# A nanobody on the helix and strand surface of PurS

The binder covers a patch of PurS, a phosphoribosylformylglycinamidine synthase subunit from a Trueperaceae bacterium, where a helix lies beside a β-strand. Acidic side chains mingle there with hydrophobic ones.

Target sequence: MPEFRAVVLVMLKPSLLDPQGRAVERTVQRLGSKNVKDMRIGKRIELFIEGDREAVEVQLEGLAREVLSNPITEDFSIQLSEL

Starting nanobody: QVQLVESGGGLVQAGDSLRLSCAASGRGEIIFAMAWFRQAPGKEREFVAAIRSINGRTYYADSVRGRFTISKDNAKNTVNLRMNSLKSEDTAIYYCAASVTYYSRGIFGEGEYDYWGQGTQVTVSS

Structure prediction before any mutation:
């Protein structure tokens, strides 16, 4: 069966405040980098998965939407590479 | 690397139909969506239609809904745009685009597409 490497990126929707991003931004500014603005933080999730390509695509979309992200507050993206 | 080649453009009369094709070639990358955009002289490039690979779902700009149909031929790795009831305002260069990233936020913006064809001219005379 084909194997794939997947990268799933998860970020808060642009319209939402990012408290963790803002906290780190303020720390970085206090330490001297006052020109840093609009910092946002997300998750990069890497995994390996095997199966038929179409089945893998459907499975990953479902996982990203149902498990790896909160669809109300976050956007996600998926990239696949066949090994 | 994905290469996209459009074909099927030409000069037609208002009310006619035309079929555009886009052949995708290249190896190693998975295409999650393909789309058509168009650019009329003096205007910004605008979204026309898209198809997602995962569920086959199709999307259309309001100006073409009901007249244009996007479809994918998996055997030939091609995407087609059947354009019916053409109007003079459909005159534009039509570009094929492909995304190797699935974006949950949408597929309507140019920034959601990684590869672009050279374009094919469609001219609709009255």
């Amino acid at each position: 069966m084909p194997e794939f490497r997947a990268v799933v990126l998860v970020m808060l929707k642009p319209s939402l405040l990012d408290p963790q991003g803002r906290a780190v931004e303020r720390t970085v500014q206090r330490l001297g980098s006052k020109n840093v603005k609009d910092m946002r933080i997300g998750k990069r999730i890497e995994l390996f998965i095997e199966g038929d390509r179409e089945a893998v695509e459907v499975q990953l979309e479902g996982l990203a939407r149902e498990v790896l992200s909160n669809p109300i507050t976050e956007d996600f993206s998926i990239q696949l590479s066949e090994l | 690397q994905v290469q996209l080649v459009e074909s099927g453009g030409g000069l037609v009369q208002a009310g006619d139909s035309l079929r555009l094709s886009c052949a995708a070639s290249g190896r190693g990358e998975i295409i999650f969506a393909m789309a058509w955009f168009r650019q009329a002289p003096g205007k910004e490039r605008e979204f026309v239609a898209a198809i997602r690979s995962i569920n086959g779902r199709t999307y259309y700009a309001d100006s073409v809904r009901g007249r244009f149909t996007i479809s994918k031929d998996n055997a030939k790795n091609t995407v087609n745009l059947r354009m019916n009831s053409l109007k003079s305002e459909d005159t534009a260069i039509y570009y094929c685009a492909a995304s190797v990233t699935y974006y949950s936020r949408g597929i309507f913006g140019e920034g959601e597409y990684d590869y672009w064809g050279q374009g094919t001219q469609v001219t609709v005379s009255s």

All structures and binding outcomes here are computed predictions, and none has been measured. Residues are numbered sequentially along each chain, without an antibody numbering scheme. Each mutant is made from the best design so far and compared with it. Changes are always in the binder, whose three binding loops are CDR1, CDR2 and CDR3.

## The helix contact and the flanks of CDR3

Problem: The binder's Ile54 in CDR2 rests on the target's helix at Glu57, Val58 and Glu61, while Ile107 in CDR3 has no steady contact. What does I54V + I107V do?

Solution: The modelled interaction gets stronger, and both changes are kept. Val54 reaches the same three residues, Val107 stays clear, and the binder's Ile30 gains the target's Phe4. A shorter side chain may seat better against the helix, but neither change is tested alone.

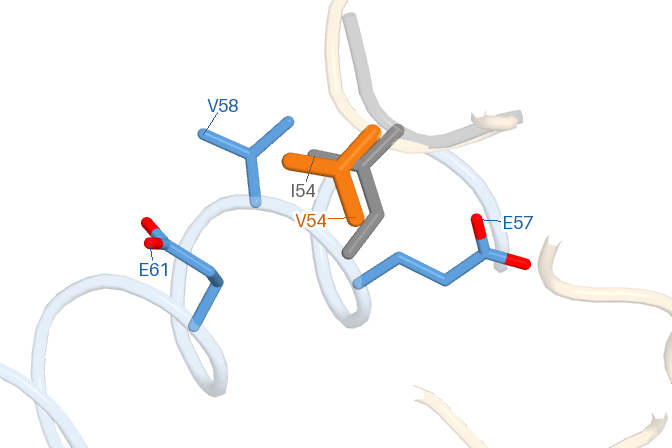
I54V beside the target's Glu57, Val58 and Glu61, with the old side chain gray, the new one orange and target residues blue. These views use one predicted model apiece and draw its polar contacts as dashes; the text counts only contacts that most of the models share.

Problem: In CDR3, Val100 only grazes the target's Ile78 and Gln79, and Glu112 makes no lasting contact. How does V100F + E112L fare?

Solution: The modelled interaction strengthens, making this the best design so far. Phe100 lies against the target's Gln79, as the binder's Phe32 now does, while Leu112 stays off the target. Added packing or one less negative charge near an acidic surface might help, though the contacts do not settle the cause.

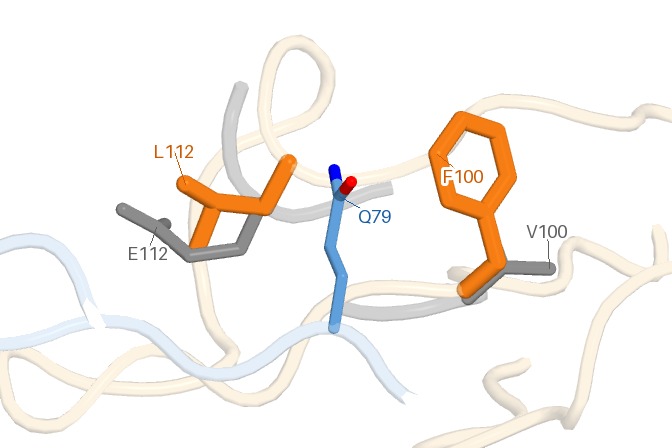
V100F + E112L with the target's Gln79.

## The hydrophobic patch and the strand

Problem: Phe32 in CDR1 covers the target's Glu57, Ile78, Gln79 and Leu80, and Tyr103 in CDR3 leans on the target's Ser77. What follows from F32W + Y103S?

Solution: The modelled interaction gets weaker, so the mutant is dropped. Trp32 loses Gln79, and Ser103 gives up Ser77 and merely brushes the target's Phe76. The binder's Arg105 gains the target's Asp75. Extra bulk at 32 or lost coverage at 103 could be responsible.

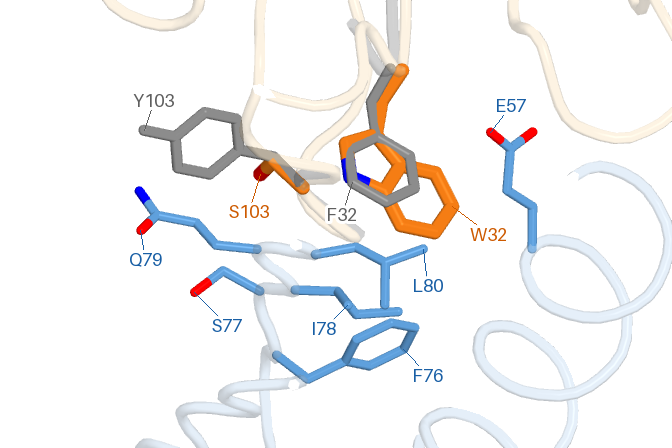
F32W + Y103S among the target's Glu57 and Phe76 to Leu80.

Problem: The binder's Tyr102 hydrogen-bonds to the target's Glu61, contacts Phe76 and Ile78, and pairs backbones with Ile78. With Tyr103 on the target's Ser77, what does Y102M + Y103N bring?

Solution: A much weaker modelled interaction. Asn103 keeps Ser77, and Met102 keeps the backbone pairing and reaches Glu57, but loses Phe76 and the Glu61 hydrogen bond. The binder's Phe32 and Val54 also shed contacts. Gains elsewhere, including a salt bridge from the binder's Arg52 to Glu61, apparently cannot replace the tyrosine.

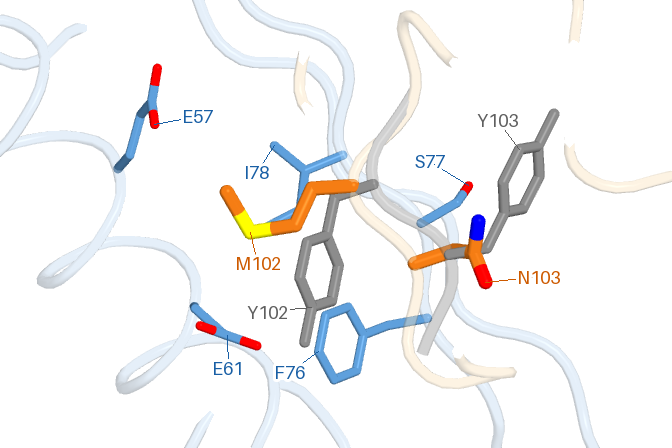
Y102M + Y103N with the target's Glu57, Glu61, Phe76, Ser77 and Ile78.

Problem: The binder's Phe32 spans the target's Glu57 and Ile78 to Leu80, and Phe100 meets the target's Gln79. What is the effect of F32Y + F100M?

Solution: The modelled interaction weakens sharply. Tyr32 loses Gln79, and Met100 hardly reaches the strand. A hydroxyl may be costly to bury near the target's Ile78 and Leu80, but these modest contact losses do not explain so large a drop.

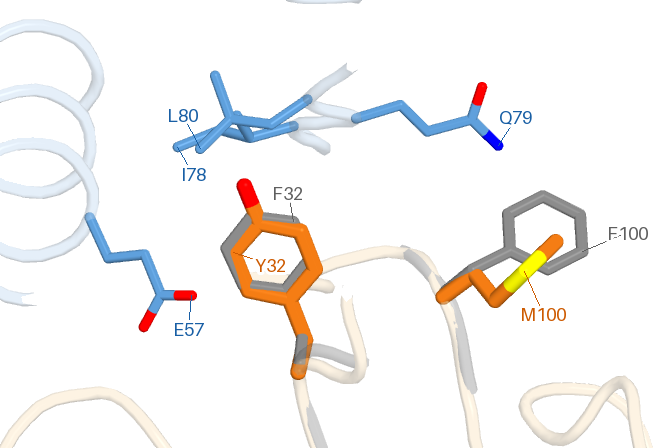
F32Y + F100M near the target's Glu57, Ile78, Gln79 and Leu80.

Problem: The binder's Tyr102 links the target's Glu61 and Ile78, while Ser104 hydrogen-bonds to the backbone of the target's Phe76 through both side chain and backbone. What happens with Y102H + S104I?

Solution: The modelled interaction gets far weaker, and the binder's placement is too uncertain to read contacts. Isoleucine cannot supply serine's side-chain hydrogen bond, and histidine is shorter than tyrosine, so two attachments may fail together.

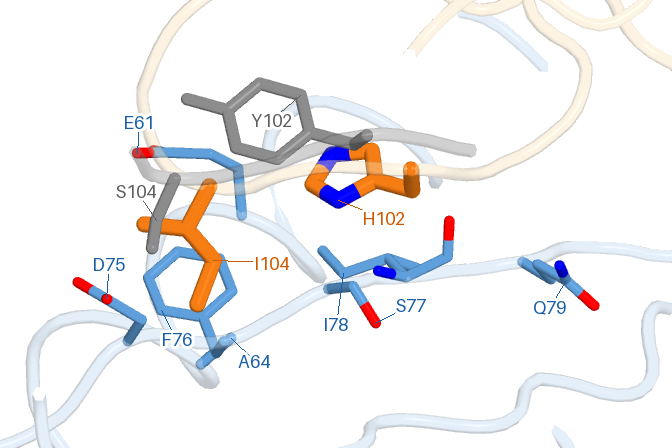
Y102H + S104I laid onto the earlier design's pose, near the target's Glu61, Asp75, Phe76 and Ile78.

Problem: The binder's Val54 touches the target's Glu57, Val58 and Glu61, and Ser104 holds the backbone of the target's Phe76. Where does V54A + S104D lead?

Solution: To a much weaker modelled interaction. Ala54 reaches only Glu57, and the binder's Ser53 loses its hydrogen bond to that residue. Asp104 keeps the bonds to Phe76 but sits close to the target's Asp75. Charge repulsion and thinner helix packing are both plausible causes.

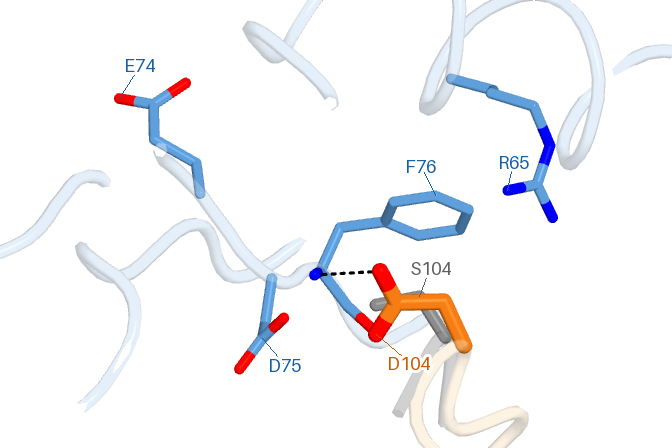
S104D beside the target's Arg65, Glu74, Asp75 and Phe76.

Problem: Ile30 in CDR1 nestles against the target's Phe4, Arg53 and Leu80, and Thr101 in CDR3 touches and hydrogen-bonds to the target's Gln79. How does I30L + T101G turn out?

Solution: The modelled interaction is far weaker, with no reliable placement of the binder. Glycine removes the side chain that bonds to Gln79 and may loosen the loop, although leucine's different shape could also matter.

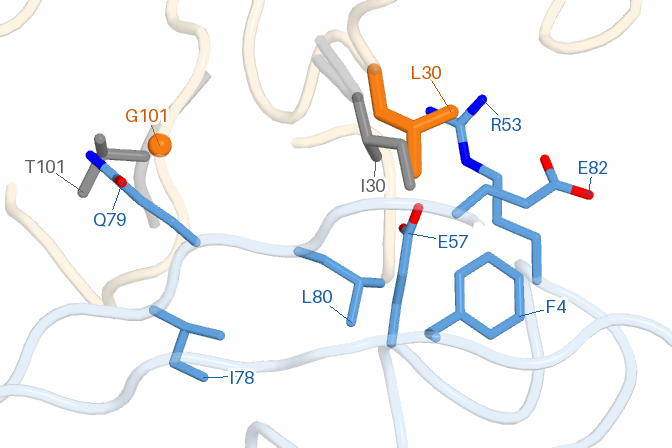
I30L + T101G laid onto the earlier design's pose, near the target's Phe4, Arg53, Gln79 and Leu80.

Problem: The binder's Thr101 and Tyr102 hydrogen-bond to the target's Gln79 and Glu61, respectively. What comes of T101Y + Y102H?

Solution: The modelled interaction again weakens greatly. Tyr101 still touches Gln79 and His102 still pairs with the target's Ile78, but both side-chain hydrogen bonds vanish. The binder's Phe100 also leaves Gln79. Rings alone seem unable to stand in for well-placed hydroxyls.

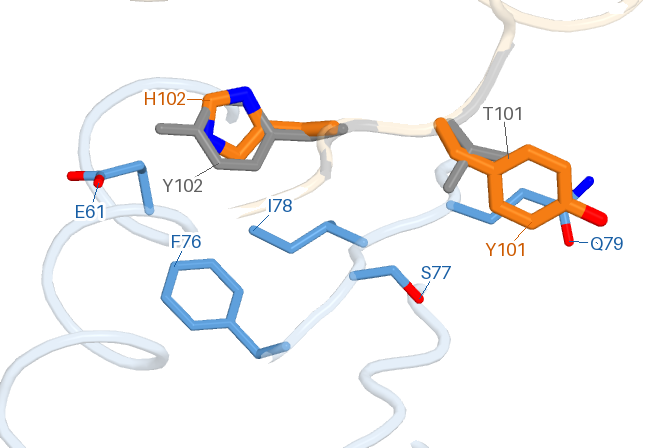
T101Y + Y102H with the target's Glu61 and Phe76 to Gln79.

## Around the target's Gln79 and Glu61

Problem: The binder's Phe32 and Phe100 both meet the target's Gln79, and Phe32 also covers Glu57, Ile78 and Leu80. What does F32L + F100D do?

Solution: The modelled interaction stays about the same, and the best design so far stands. Leu32 retains only Glu57, while Asp100 hydrogen-bonds to Gln79. Either the new bond offsets the lost packing, or these rings contribute less than their contacts suggest.

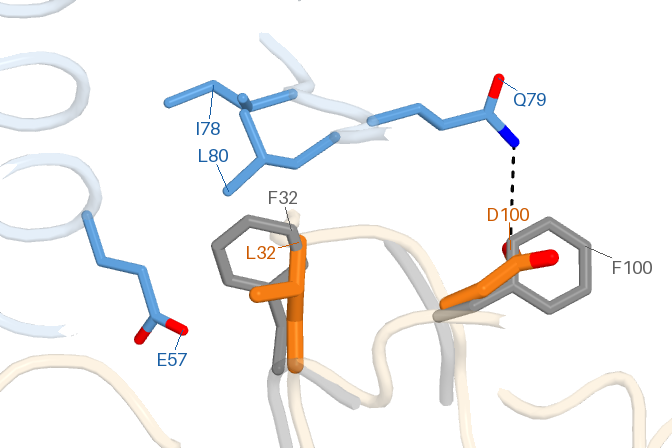
F32L + F100D beside the target's Glu57, Ile78, Gln79 and Leu80.

Problem: The binder's Thr101 bonds to the target's Gln79, and Tyr102 bridges the target's Glu61, Phe76 and Ile78. How does T101S + Y102S compare?

Solution: Its modelled interaction is much weaker. Ser101 preserves the Gln79 bond, but Ser102 keeps only the backbone pairing with Ile78. The binder's Ser53 and Val54 lose helix contacts, even as its Arg52 and Arg105 find the target's Glu61 and Asp75. Serine's hydroxyl probably falls well short of where tyrosine's reaches.

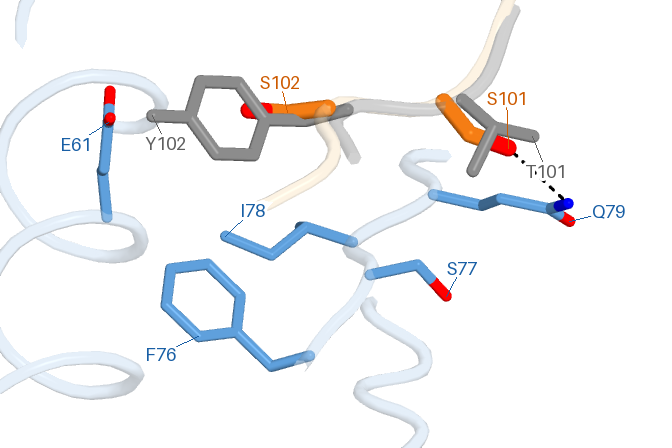
T101S + Y102S with the target's Glu61 and Phe76 to Gln79.

Problem: Asn55 in CDR2 skims the target's Val58, and Phe100 in CDR3 rests on the target's Gln79. What results from N55W + F100L?

Solution: The modelled interaction is essentially unchanged, and neither change is kept. Trp55 settles on Val58, while Leu100 only skirts the strand. A gain may cancel a loss, or both may be minor.

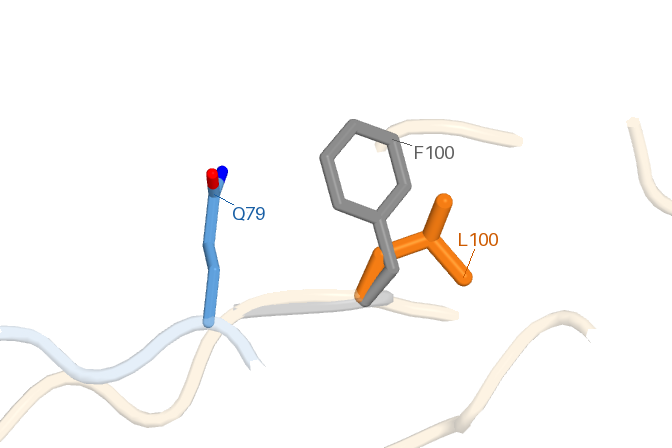
F100L next to the target's Gln79.

Problem: The binder's Phe100 contacts the target's Gln79, while Val107 has no steady partner. What about F100P + V107P?

Solution: The modelled interaction holds level, so the best design so far remains. Pro100 makes only glancing contact, and Pro107 has no steady contact. The loop appears to tolerate proline at both sites, which suggests that the ring at 100 is dispensable.

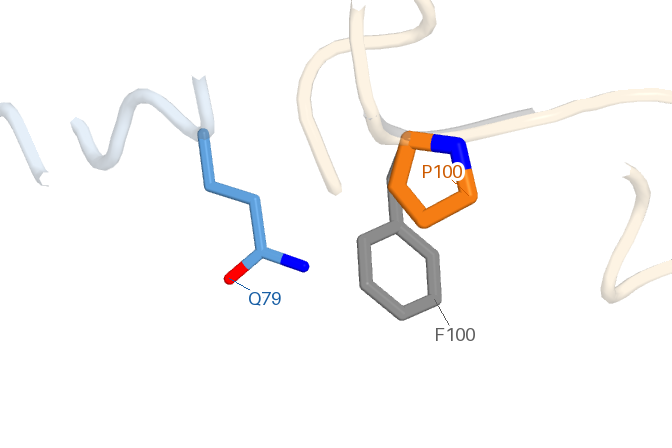
F100P next to the target's Gln79.

Problem: The binder's Phe32 covers the target's Glu57 and Ile78 to Leu80, and Tyr102 bonds to the target's Glu61. What is the outcome of F32N + Y102L?

Solution: A far weaker modelled interaction. Asn32 scarcely meets Glu57. Leu102 touches Glu61 and Ile78 but cannot hydrogen-bond through its side chain, and the binder's Arg52 again forms a salt bridge with Glu61. The missing tyrosine is a likely cause, perhaps compounded by a polar residue at 32.

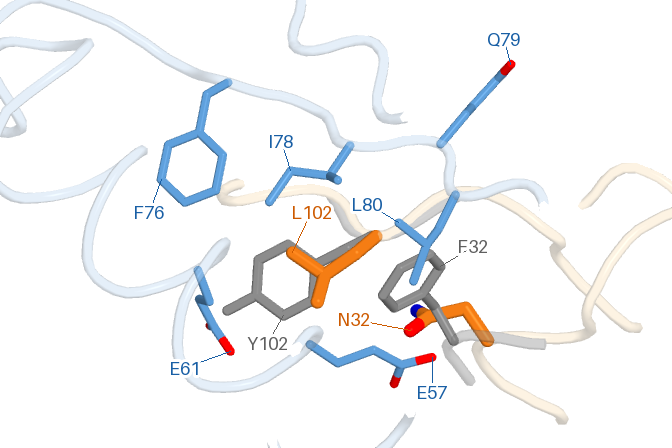
F32N + Y102L among the target's Glu57, Glu61, Phe76, Ile78 and Leu80.

## Around the target's Glu57 and the neighboring strand

Problem: The binder's Ser53 hydrogen-bonds to the target's Glu57, which Phe32 touches along with Ile78 to Leu80. What does F32L + S53V do?

Solution: The modelled interaction gets weaker. Leu32 keeps only Glu57, and Val53 hardly touches it. Valine has no hydroxyl to offer the carboxylate, which probably accounts for the loss.

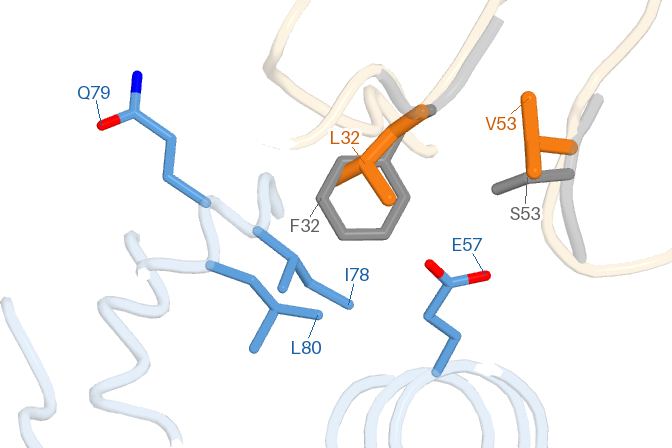
F32L + S53V near the target's Glu57, Ile78, Gln79 and Leu80.

Problem: Starting from the same contacts of the binder's Phe32 and Ser53, how does F32L + S53T fare?

Solution: The modelled interaction is about equal to that of the best design so far, which is retained. Leu32 again touches only the target's Glu57, Thr53 hydrogen-bonds to it, and the binder's Ile30 gains the target's Glu82. This mutant differs from the previous one only at 53, where threonine and valine have similar shapes, so the comparison points to the hydroxyl.

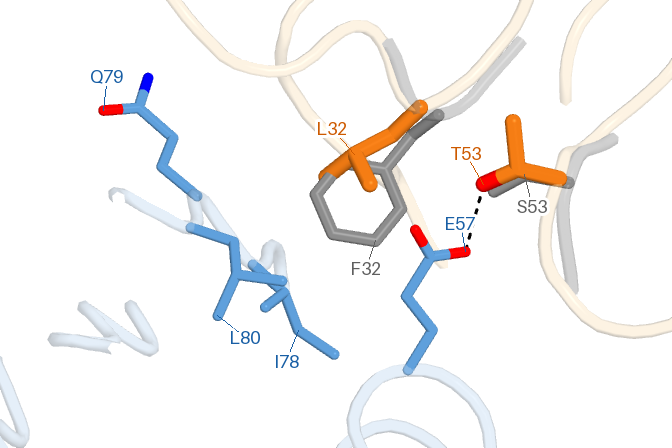
F32L + S53T near the target's Glu57, Ile78, Gln79 and Leu80.

Problem: The binder's Tyr103 lies on the target's Ser77, and Phe32 spans the target's helix and strand. What happens with F32L + Y103F?

Solution: The modelled interaction shows no real change, and the mutant is set aside. Phe103 keeps Ser77, so the hydroxyl at 103 seems unnecessary. Leu32 once more loses the strand contacts at little apparent cost.

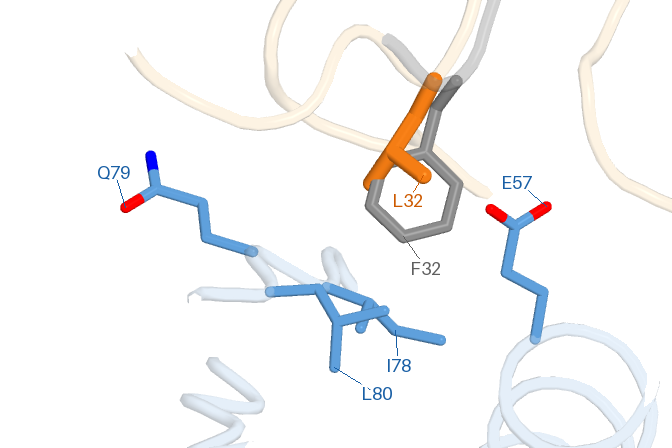
F32L beside the target's Glu57, Ile78, Gln79 and Leu80.

Problem: The binder's Ile30 sits against the target's Phe4, Arg53 and Leu80, and Tyr102 bonds to the target's Glu61. What does I30R + Y102H yield?

Solution: The modelled interaction becomes much weaker. Arg30 forms a salt bridge with the target's Glu57, but loses Phe4 and approaches the like-charged Arg53. His102 keeps tyrosine's packing partners without the Glu61 hydrogen bond. Repulsion, the missing bond or both may be to blame.

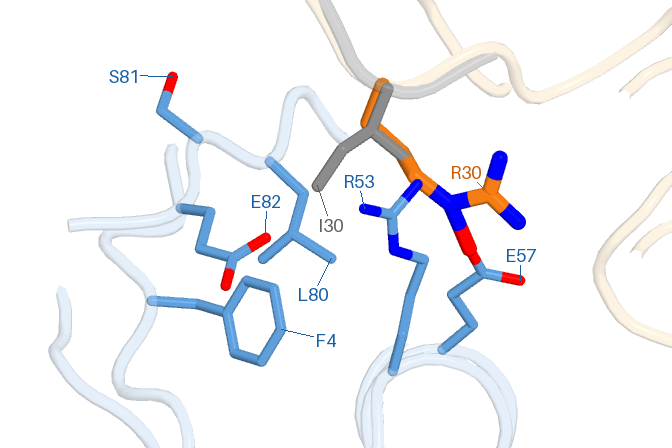
I30R among the target's Phe4, Arg53, Glu57, Leu80 and Glu82.

Problem: The binder's Thr101 bonds to the target's Gln79, and Tyr102 joins the target's Glu61 to its Phe76 and Ile78. How does T101S + Y102I turn out?

Solution: The modelled interaction weakens greatly. Ser101 keeps its bond and Ile102 its backbone pairing, but the Glu61 hydrogen bond is gone. The binder's Phe32 and Ser53 lose contacts too, while its Arg52, Ser104 and Arg105 gain some with the target's Glu61 or Asp75. Hydrophobic bulk at 102 appears insufficient.

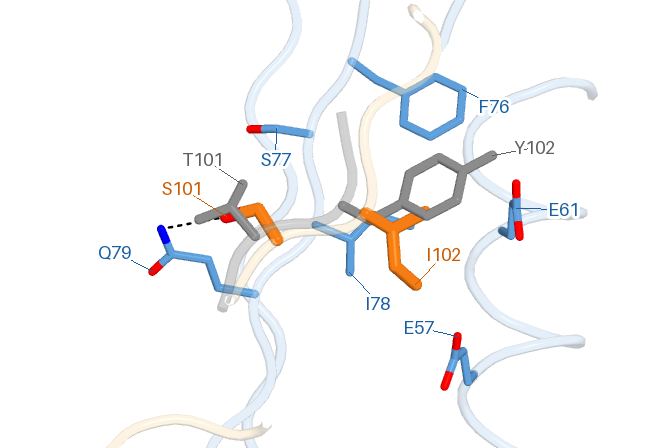
T101S + Y102I with the target's Glu57, Glu61 and Phe76 to Gln79.

## What this surface asks of a binder

The best design overall carries I54V + V100F + I107V + E112L. Its interface is confidently predicted, and its modelled interaction is far stronger than that of the starting nanobody.

Final sequence: QVQLVESGGGLVQAGDSLRLSCAASGRGEIIFAMAWFRQAPGKEREFVAAIRSVNGRTYYADSVRGRFTISKDNAKNTVNLRMNSLKSEDTAIYYCAASFTYYSRGVFGEGLYDYWGQGTQVTVSS

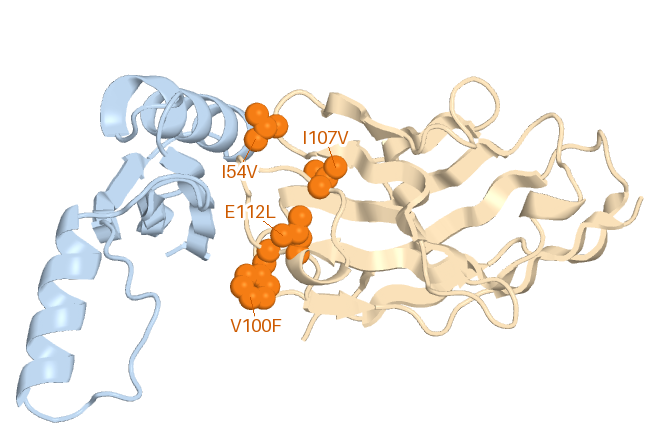
The whole final complex, with the target pale blue, the binder pale orange and side chains that differ from the start as orange spheres.

The predictions favor a CDR3 that pairs backbones with the target's Phe76 and Ile78, with tyrosine at binder position 102 reaching across to the target's Glu61. Every mutant lacking that tyrosine has a much weaker modelled interaction, although each carries a second change. They also favor small hydroxyl-bearing residues in the binder: serine or threonine at 53 for the target's Glu57 and, less certainly, threonine at 101 for Gln79 and serine at 104 for Phe76.

Around those bonds, the favored binder side chains are isoleucine at 30, phenylalanine or leucine at 32, valine at 54 and an aromatic ring at 103. Position 100 accepts varied chemistry. The predictions argue against larger or polar residues at 32, an acid beside the target's Asp75 and a positive charge beside its Arg53, though these warnings all rest on paired changes.